Editing a minibinder against an N-acetyltransferase domain-containing protein

The target is an N-acetyltransferase domain-containing protein.

Target sequence: MSNITIQPATHDEIPTVVDFITKARADMFPFLDQSSSDQMAQKELDIFKDRYLDHPQGAFLTACSDGRLIATIGYVAYDGRFSHITLEPENVVEILRLYVEPEWRRAGLASKLLDTLVETARKSSVKQLYLHTHPFLPNAIDFWRRKGFSIITVDEDPVWQTTHMKRSLQD

Starting binder sequence: DEYFEEPFEFYDSDEAEDGFDELYSWLERNKGNKKLQIKKLDDIIENYKKRRLYSFARFIERLKALL

Folding the sequences together gives this model.
Amino acid sequence: MSNITIQPATHDEIPTVVDFITKARADMFPFLDQSSSDQMAQKELDIFKDRYLDHPQGAFLTACSDGRLIATIGYVAYDGRFSHITLEPENVVEILRLYVEPEWRRAGLASKLLDTLVETARKSSVKQLYLHTHPFLPNAIDFWRRKGFSIITVDEDPVWQTTHMKRSLQD
Amino acid sequence: DEYFEEPFEFYDSDEAEDGFDELYSWLERNKGNKKLQIKKLDDIIENYKKRRLYSFARFIERLKALL
């Protein structure tokens, strides 16, 4: 069993993290062309530092085994992009970029990443965590519920059925 | 049954939404060519089934049924 190290991403790691995210996306969605993948990678390179590393309401964690990146999770300041969702007005972050390589799944790594991310959030004055997910993602809603998230609402859209969830970090 | 074997930790919801939203947009752009739409969706379904990603395969089958 390899030792797994979870740490905040560093500025020097940005190209490696973006490459990892890009490859994970291409693996999940084989119908995307290379142009789409290149555009996503460039967008992530352009915004990663400011959104995740240099923002007081940003964070990004990496998990590595034997020096190789195997999983990620992060959060960014929530910008209110879902205007129909009512959240507490201050210090809300949106969880993004949870991914675990297939061979590292079913070992509790996503849960450990999230617990570490929550510890980070508590130290940074974040008061509320927000995310969305979908019923077509297997076990996703149950996972988030077990981690203390509750459902705000489920969108009426018959395709996505977007499920909005939150967790308060108050004492 | 088989969908319970898929690990949750694989599926970031923003990545899934972004990826499938591109597919949905492609379907809308090709609304006049149902044969092409069905062929593309069938290819995607087979890819997911080969990789045992049955929840994704089922989602694509639902999109196909809405054509």

All structures and binding outcomes here are computed predictions, not experimental measurements.

Q: The starting binder is the first baseline, and this step edits its Ser13 to Thr and Phe56 to Asp. Ser13 hydrogen-bonds to the target's His132 backbone and touches Thr133, while Phe56 meets target Leu137. Might the pair weaken predicted binding?

A: Yes, greatly, and the baseline stays. The binder has no reliable modelled placement. A charge beside nonpolar target Leu137 is a plausible cause, though Thr13 may contribute.

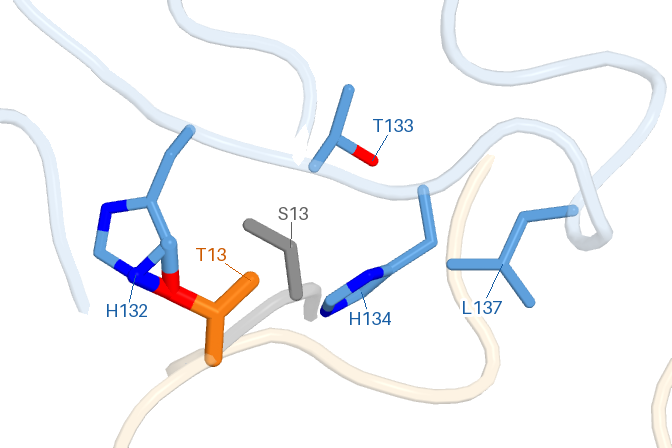
Binder Ser13 to Thr, with the old side chain gray, the new one orange, and target His132, Thr133, His134 and Leu137 blue. Each close-up shows one of several predicted models, with close polar atoms joined by dashes; the text follows the consensus of the predictions, so the two can differ.

Q: Binder Phe10 rests against target Met28, Tyr99 and Arg105, while Tyr11 grazes target Leu98, Leu137 and Pro138. Do Phe10 to Asp and Tyr11 to Phe weaken predicted binding?

A: No, it is about unchanged, and neither edit is kept. Asp10 makes only faint contacts and binder Glu9 loses its backbone bond to target Val100. Phe11 settles against target Met28 and Leu137, which may compensate.

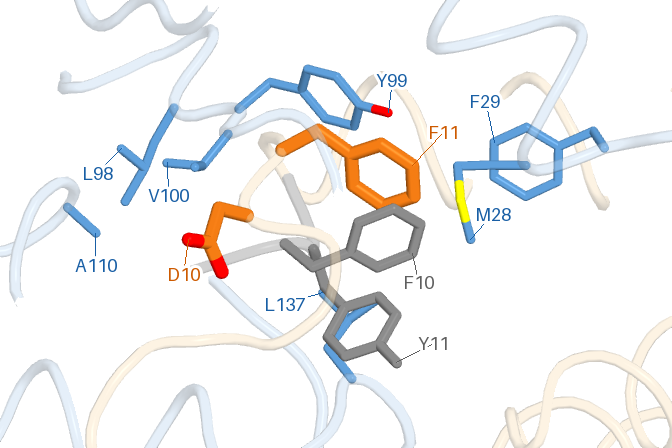
Binder Phe10 to Asp and Tyr11 to Phe near target Met28, Tyr99 and Leu137, with the old binder overlaid on the new pose.

Q: Binder Asp14 forms a salt bridge with target Arg81, hydrogen-bonds to His132, touches Leu96 and lies near the like-charged Glu94. Is Asp14 to Asn predicted to give stronger binding, weaker binding or no change?

A: Essentially no change, so Asp14 stays. Asn14 holds no steady target contact. Relief from charge repulsion may offset the lost salt bridge.

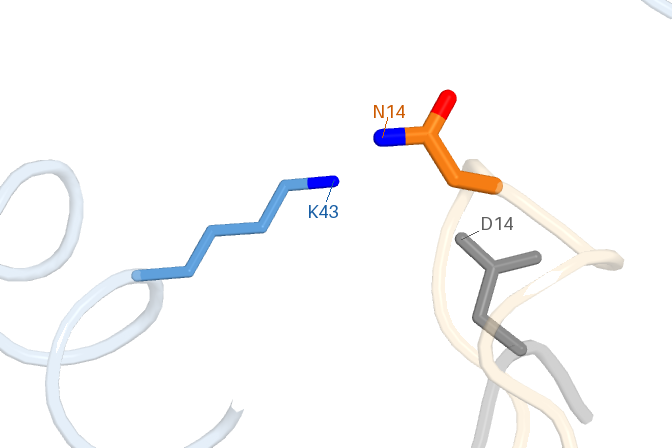
Binder Asp14 to Asn with target Lys43, the old binder overlaid on the new pose.

Q: In the binder's first helix, Ala16 touches target Leu137 and Leu23 touches target Phe31. Are Ala16 to Ile and Leu23 to Ser harmful or helpful to the modelled complex?

A: Harmful, and both are dropped. Ile16 meets target Phe136, and Ser23 still reaches Phe31. Isoleucine may crowd its site, or polar serine may cover the target ring poorly; this step cannot separate the two.

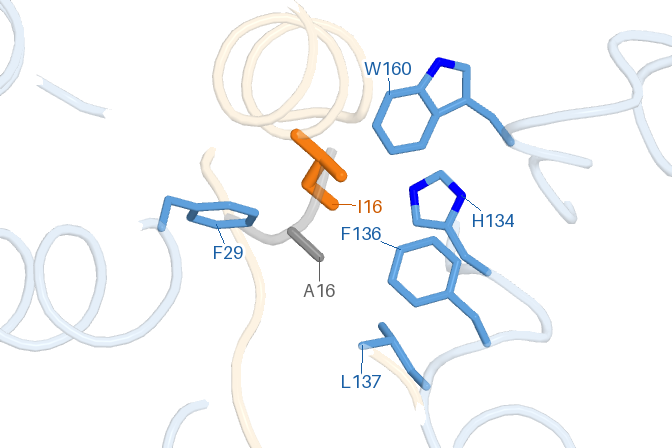
Binder Ala16 to Ile among target Phe29, Phe136 and Leu137.

Q: Binder Pro7, in the opening loop, lies against target Arg105, and Phe59, in the third helix, against target Phe136, Val159 and Trp160. Would you expect Pro7 to Tyr with Phe59 to Asp to make a weaker binder?

A: Yes, a far weaker one by prediction, so the baseline holds. The computed complex is too uncertain to read contacts from. A carboxylate facing a hydrophobic patch is probably costly, although losing proline could also unsettle the loop.

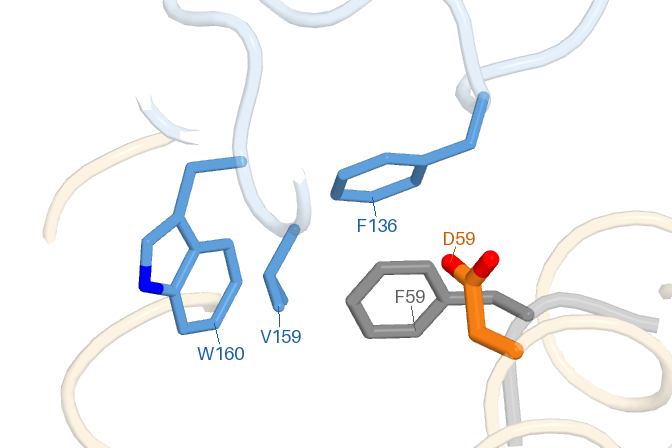
Binder Phe59 to Asp beside target Phe136, Val159 and Trp160.

Q: Binder Glu6, also in the opening loop, touches target Pro138. Does Glu6 to Asp weaken predicted binding?

A: No, it stays about level, and Glu6 is retained. Asp6 only brushes target Arg105, Arg106, Pro138 and Asn139. With the charge preserved, side-chain length seems to matter little here.

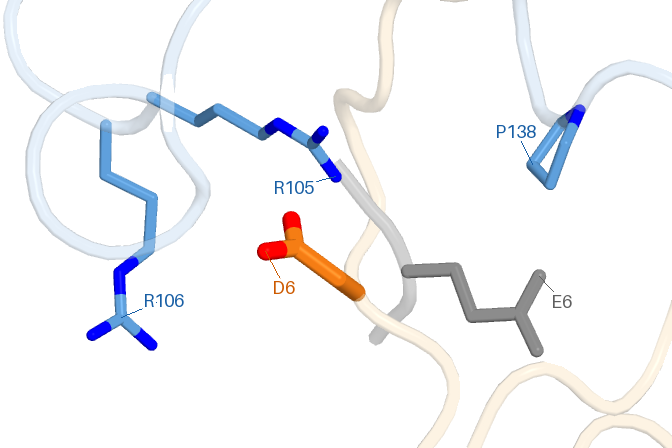
Binder Glu6 to Asp near target Arg105, Arg106 and Pro138.

Q: Binder Tyr24, in the first helix, just reaches target Val159. Where does the prediction put Tyr24 to Ile: stronger, weaker or no change?

A: Stronger, and Ile24 enters the baseline. It only grazes target Trp160, so its own contacts do not explain the gain. Binder Ala16, Leu53 and Phe56 gain contact with target Phe136, Met28 and Phe29 respectively, suggesting better seating of the helices, although binder Glu9 lets go of target Val100.

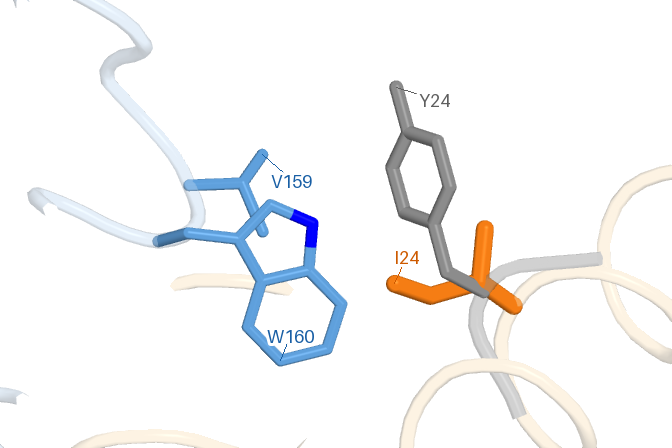
Binder Tyr24 to Ile beside target Val159 and Trp160.

Q: In the binder's second helix, Tyr48 hydrogen-bonds to the target's Met28 backbone and touches Pro30, while Arg51 holds target Asp27 by a salt bridge and a bond to its backbone. Do Tyr48 to Asn and Arg51 to Glu help or harm predicted binding?

A: They harm it severely and are discarded. No dependable bound arrangement emerges. Asparagine is probably too short to replace tyrosine, and glutamate would likely repel target Asp27, but neither edit is tested alone.

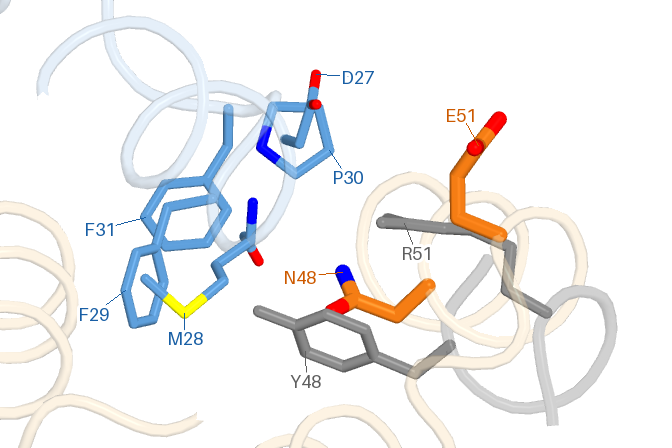
Binder Tyr48 to Asn and Arg51 to Glu along target Asp27 through Phe31.

Q: Binder Ile44 touches target Phe31, and Phe56 now sits among target Met28, Phe29, Phe136, Leu137 and Pro138. Might Ile44 to Phe with Phe56 to Tyr give a weaker binder?

A: Yes, predicted binding weakens, and the baseline stands. Phe44 reaches target Pro30 as well as Phe31, but Tyr56 loses target Phe136 and Pro138. The added hydroxyl may suit this nonpolar site poorly, or Phe44 may be too bulky.

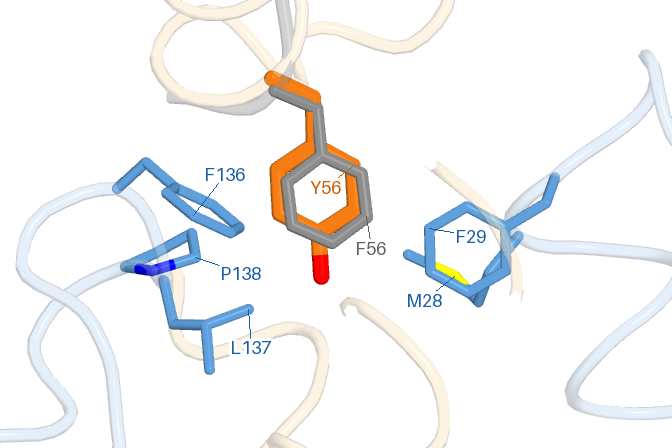
Binder Phe56 to Tyr among target Met28, Phe29, Phe136, Leu137 and Pro138.

Q: Binder Gly19, in the first helix, skims target Arg25, Phe29, Phe31 and Leu32, and binder Leu53, in a loop, touches target Met28. Do Gly19 to Gln and Leu53 to Gln weaken computed binding?

A: Yes, and neither is kept. Gln19 presses against all four neighbours plus target Met40, while binder positions 53 and 56 both lose target Met28. Crowding at 19 or lost hydrophobic cover could explain it.

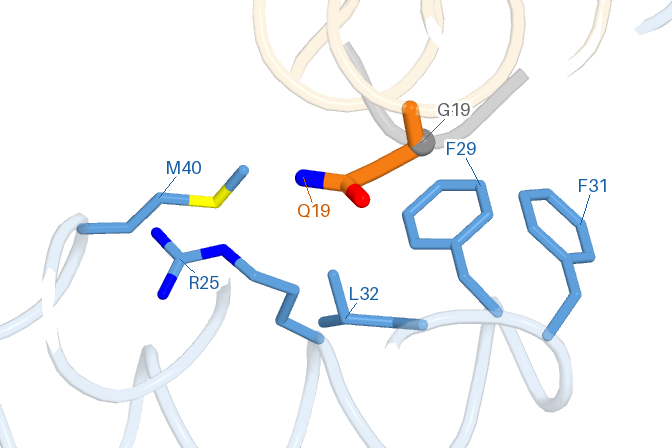
Binder Gly19 to Gln facing target Arg25, Phe29, Phe31, Leu32 and Met40.

Q: Binder Gly19 has the same light contacts, and Leu23 leans on target Phe31. How would you sort Gly19 to Leu with Leu23 to Phe: stronger, weaker or no change?

A: Weaker in the prediction, so the baseline remains. Leu19 reaches the same target residues as glutamine, and Phe23 keeps target Phe31, but binder Ala16 loses target Phe136. The extra bulk may prop the helix away from the surface.

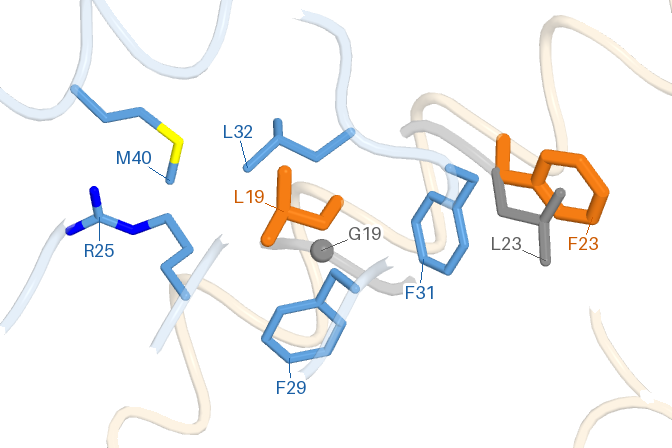
Binder Gly19 to Leu and Leu23 to Phe near target Phe29, Phe31 and Leu32.

Q: Binder Phe4 has no lasting target contact, while Glu15 forms salt bridges with target Arg25 and Arg97. Are Phe4 to Lys and Glu15 to Leu harmful or helpful to the modelled complex?

A: Helpful, and both join the baseline. Leu15 nestles among target Ile21, Arg25, Met28, Met40 and Arg97, while Lys4 stays unengaged. Arginine has a long hydrocarbon stem, so this site may reward nonpolar packing over charge pairing, though the edits are not separated.

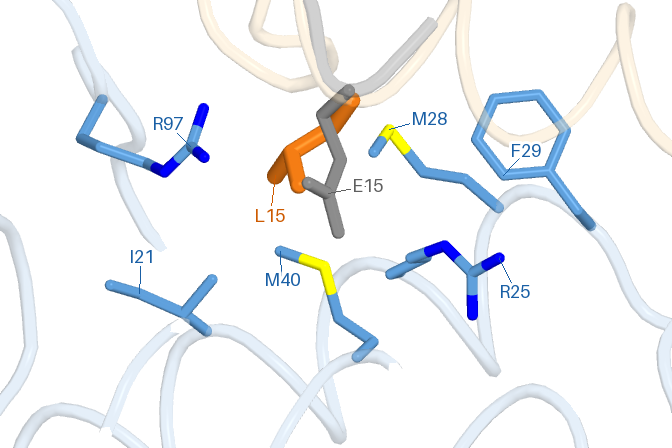
Binder Glu15 to Leu among target Ile21, Arg25, Met28, Met40 and Arg97.

Q: Binder Phe8 now touches target Pro138, and Gly19 still skims target Arg25, Phe29, Phe31 and Leu32. Could Phe8 to Thr with Gly19 to Ala make a weaker binder?

A: Not weaker; it is predicted to be stronger, and both edits carry forward. Ala19 fits against target Phe29, Phe31 and Leu32. Thr8 touches target Met28 and Pro138 and bonds through its backbone to target Arg105, while binder Tyr11 gains a backbone bond with target Leu98. A methyl group may be just enough at 19, or the rearranged loop may supply the gain.

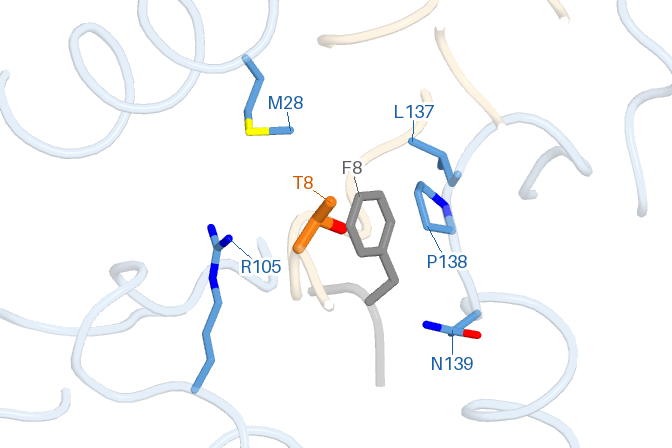
Binder Phe8 to Thr near target Met28, Arg105 and Pro138.

Q: Binder Asp21 touches target Trp160, and Phe56 spans target Met28, Phe29 and Phe136 through Pro138. Do Asp21 to Glu and Phe56 to Leu weaken predicted binding?

A: No, it is much the same, and the baseline is kept. Glu21 still meets target Trp160, and Leu56 retains target Phe136 and Pro138. Position 56 seems to need nonpolar character more than a ring.

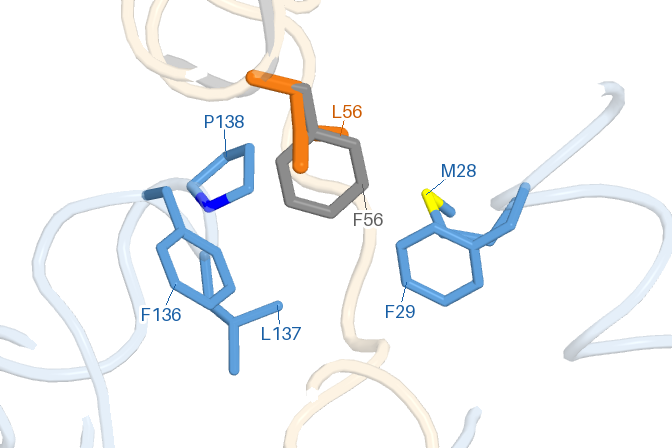
Binder Phe56 to Leu among target Met28, Phe29, Phe136 and Pro138.

Q: Binder Asp12, just before the first helix, forms a salt bridge with target Arg97 and hydrogen-bonds to its backbone. Does Asp12 to Ile belong under stronger, weaker or unchanged predicted binding?

A: Weaker, so Asp12 stays. Ile12 touches target Tyr99 instead, and binder Pro7 loses its bond to target Arg105. Isoleucine's side chain can make neither polar link, suggesting that aspartate anchors the loop.

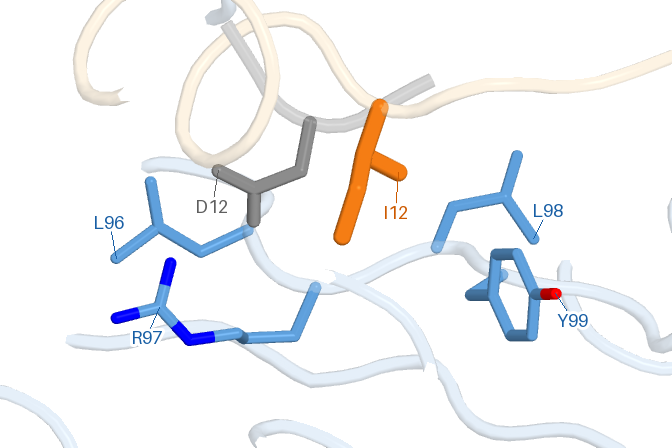
Binder Asp12 to Ile beside target Leu96 through Tyr99.

Q: Binder Ala19 sits against target Phe29, Phe31 and Leu32. Binder Glu22 pairs with target Arg25, hydrogen-bonds to Ser36 and touches Leu32. Do Ala19 to Asp and Glu22 to Asp help or harm the modelled complex?

A: They harm it greatly, and both are rejected. Asp19 gains a salt bridge with target Arg25 but places charge against the same hydrophobic residues, while the shorter Asp22 loses both polar links. Either could account for the drop.

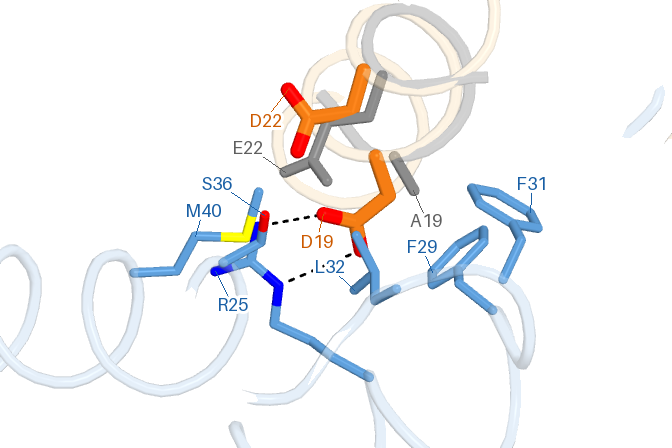
Binder Ala19 to Asp and Glu22 to Asp near target Arg25, Phe31, Leu32 and Ser36.

Q: Binder Leu15 contacts target Ile21, Arg25, Met40 and Arg97, and Phe56 still bridges target Met28, Phe29 and Phe136 through Pro138. Might Leu15 to Met with Phe56 to Met give a weaker binder?

A: Not weaker, just about equivalent by prediction, and the baseline holds. Met15 keeps the same partners, and Met56 touches target Met28, Phe29 and Pro138. Both sites appear to accept a flexible hydrophobic side chain.

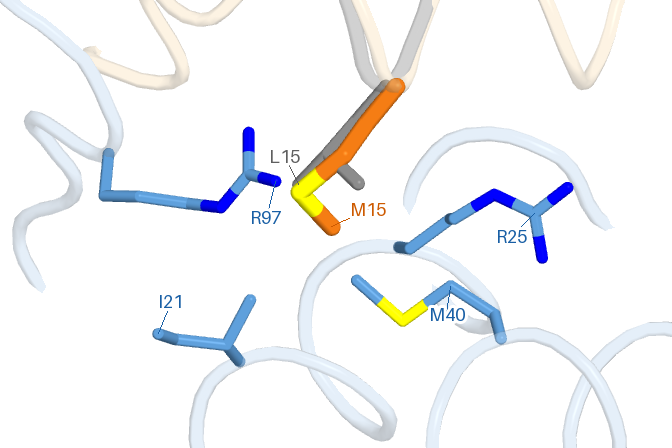
Binder Leu15 to Met among target Ile21, Arg25, Met40 and Arg97.

Q: In the binder's third helix, Phe59 lies against target Phe136, Val159 and Trp160, and Leu66 brushes Val159. Are Phe59 to Ile and Leu66 to Phe harmful or helpful to predicted binding?

A: Harmful, so neither is adopted. Ile59 loses target Val159, although Phe66 meets both it and target Pro158. The broad ring at 59 probably covers this patch better, but Phe66 may share the blame.

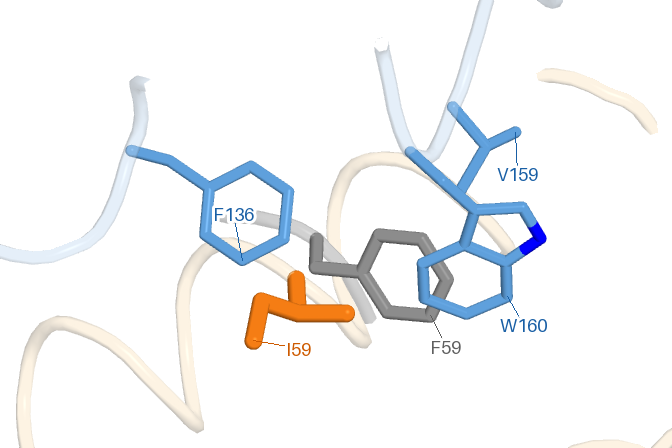
Binder Phe59 to Ile beside target Phe136, Val159 and Trp160.

The best design overall carries Phe4 to Lys, Phe8 to Thr, Glu15 to Leu, Gly19 to Ala and Tyr24 to Ile. It is predicted to bind far better than the start, with a confidently modelled interface.

Final binder sequence: DEYKEEPTEFYDSDLAEDAFDELISWLERNKGNKKLQIKKLDDIIENYKKRRLYSFARFIERLKALL

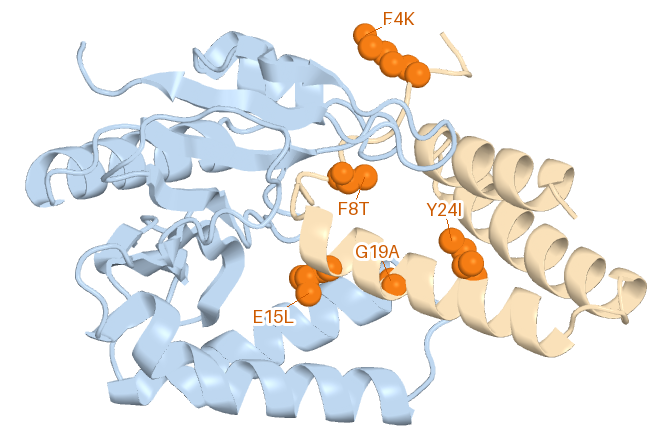
The whole final complex, with the target pale blue, the binder pale orange and side chains that differ from the start as orange spheres.

The predictions favor a hydrophobic binder face against the target's Phe29 to Leu32 loop, its Phe136 to Pro138 loop and Trp160. On the binder, that means leucine or methionine at 15, a small alanine at 19, phenylalanine, leucine or methionine at 56, and phenylalanine at 59, alongside the unedited Phe20. Isoleucine is preferred to tyrosine at 24.

Around that face, they favor polar links with enough reach: binder Asp12 to target Arg97, Glu22 to target Arg25 and Ser36, Tyr48 to the target's Met28 backbone, and Arg51 to target Asp27. The binder's opening loop, with Thr8, adds backbone hydrogen bonds, while positions 6, 10, 11 and 14 tolerate the edits tried.

The predictions disfavor aspartate at binder positions 19, 56 and 59, bulky side chains at 19, and shortening, removing or reversing those polar links. Most of these preferences are inferred from paired edits; those at 12 and 24 rest on single ones.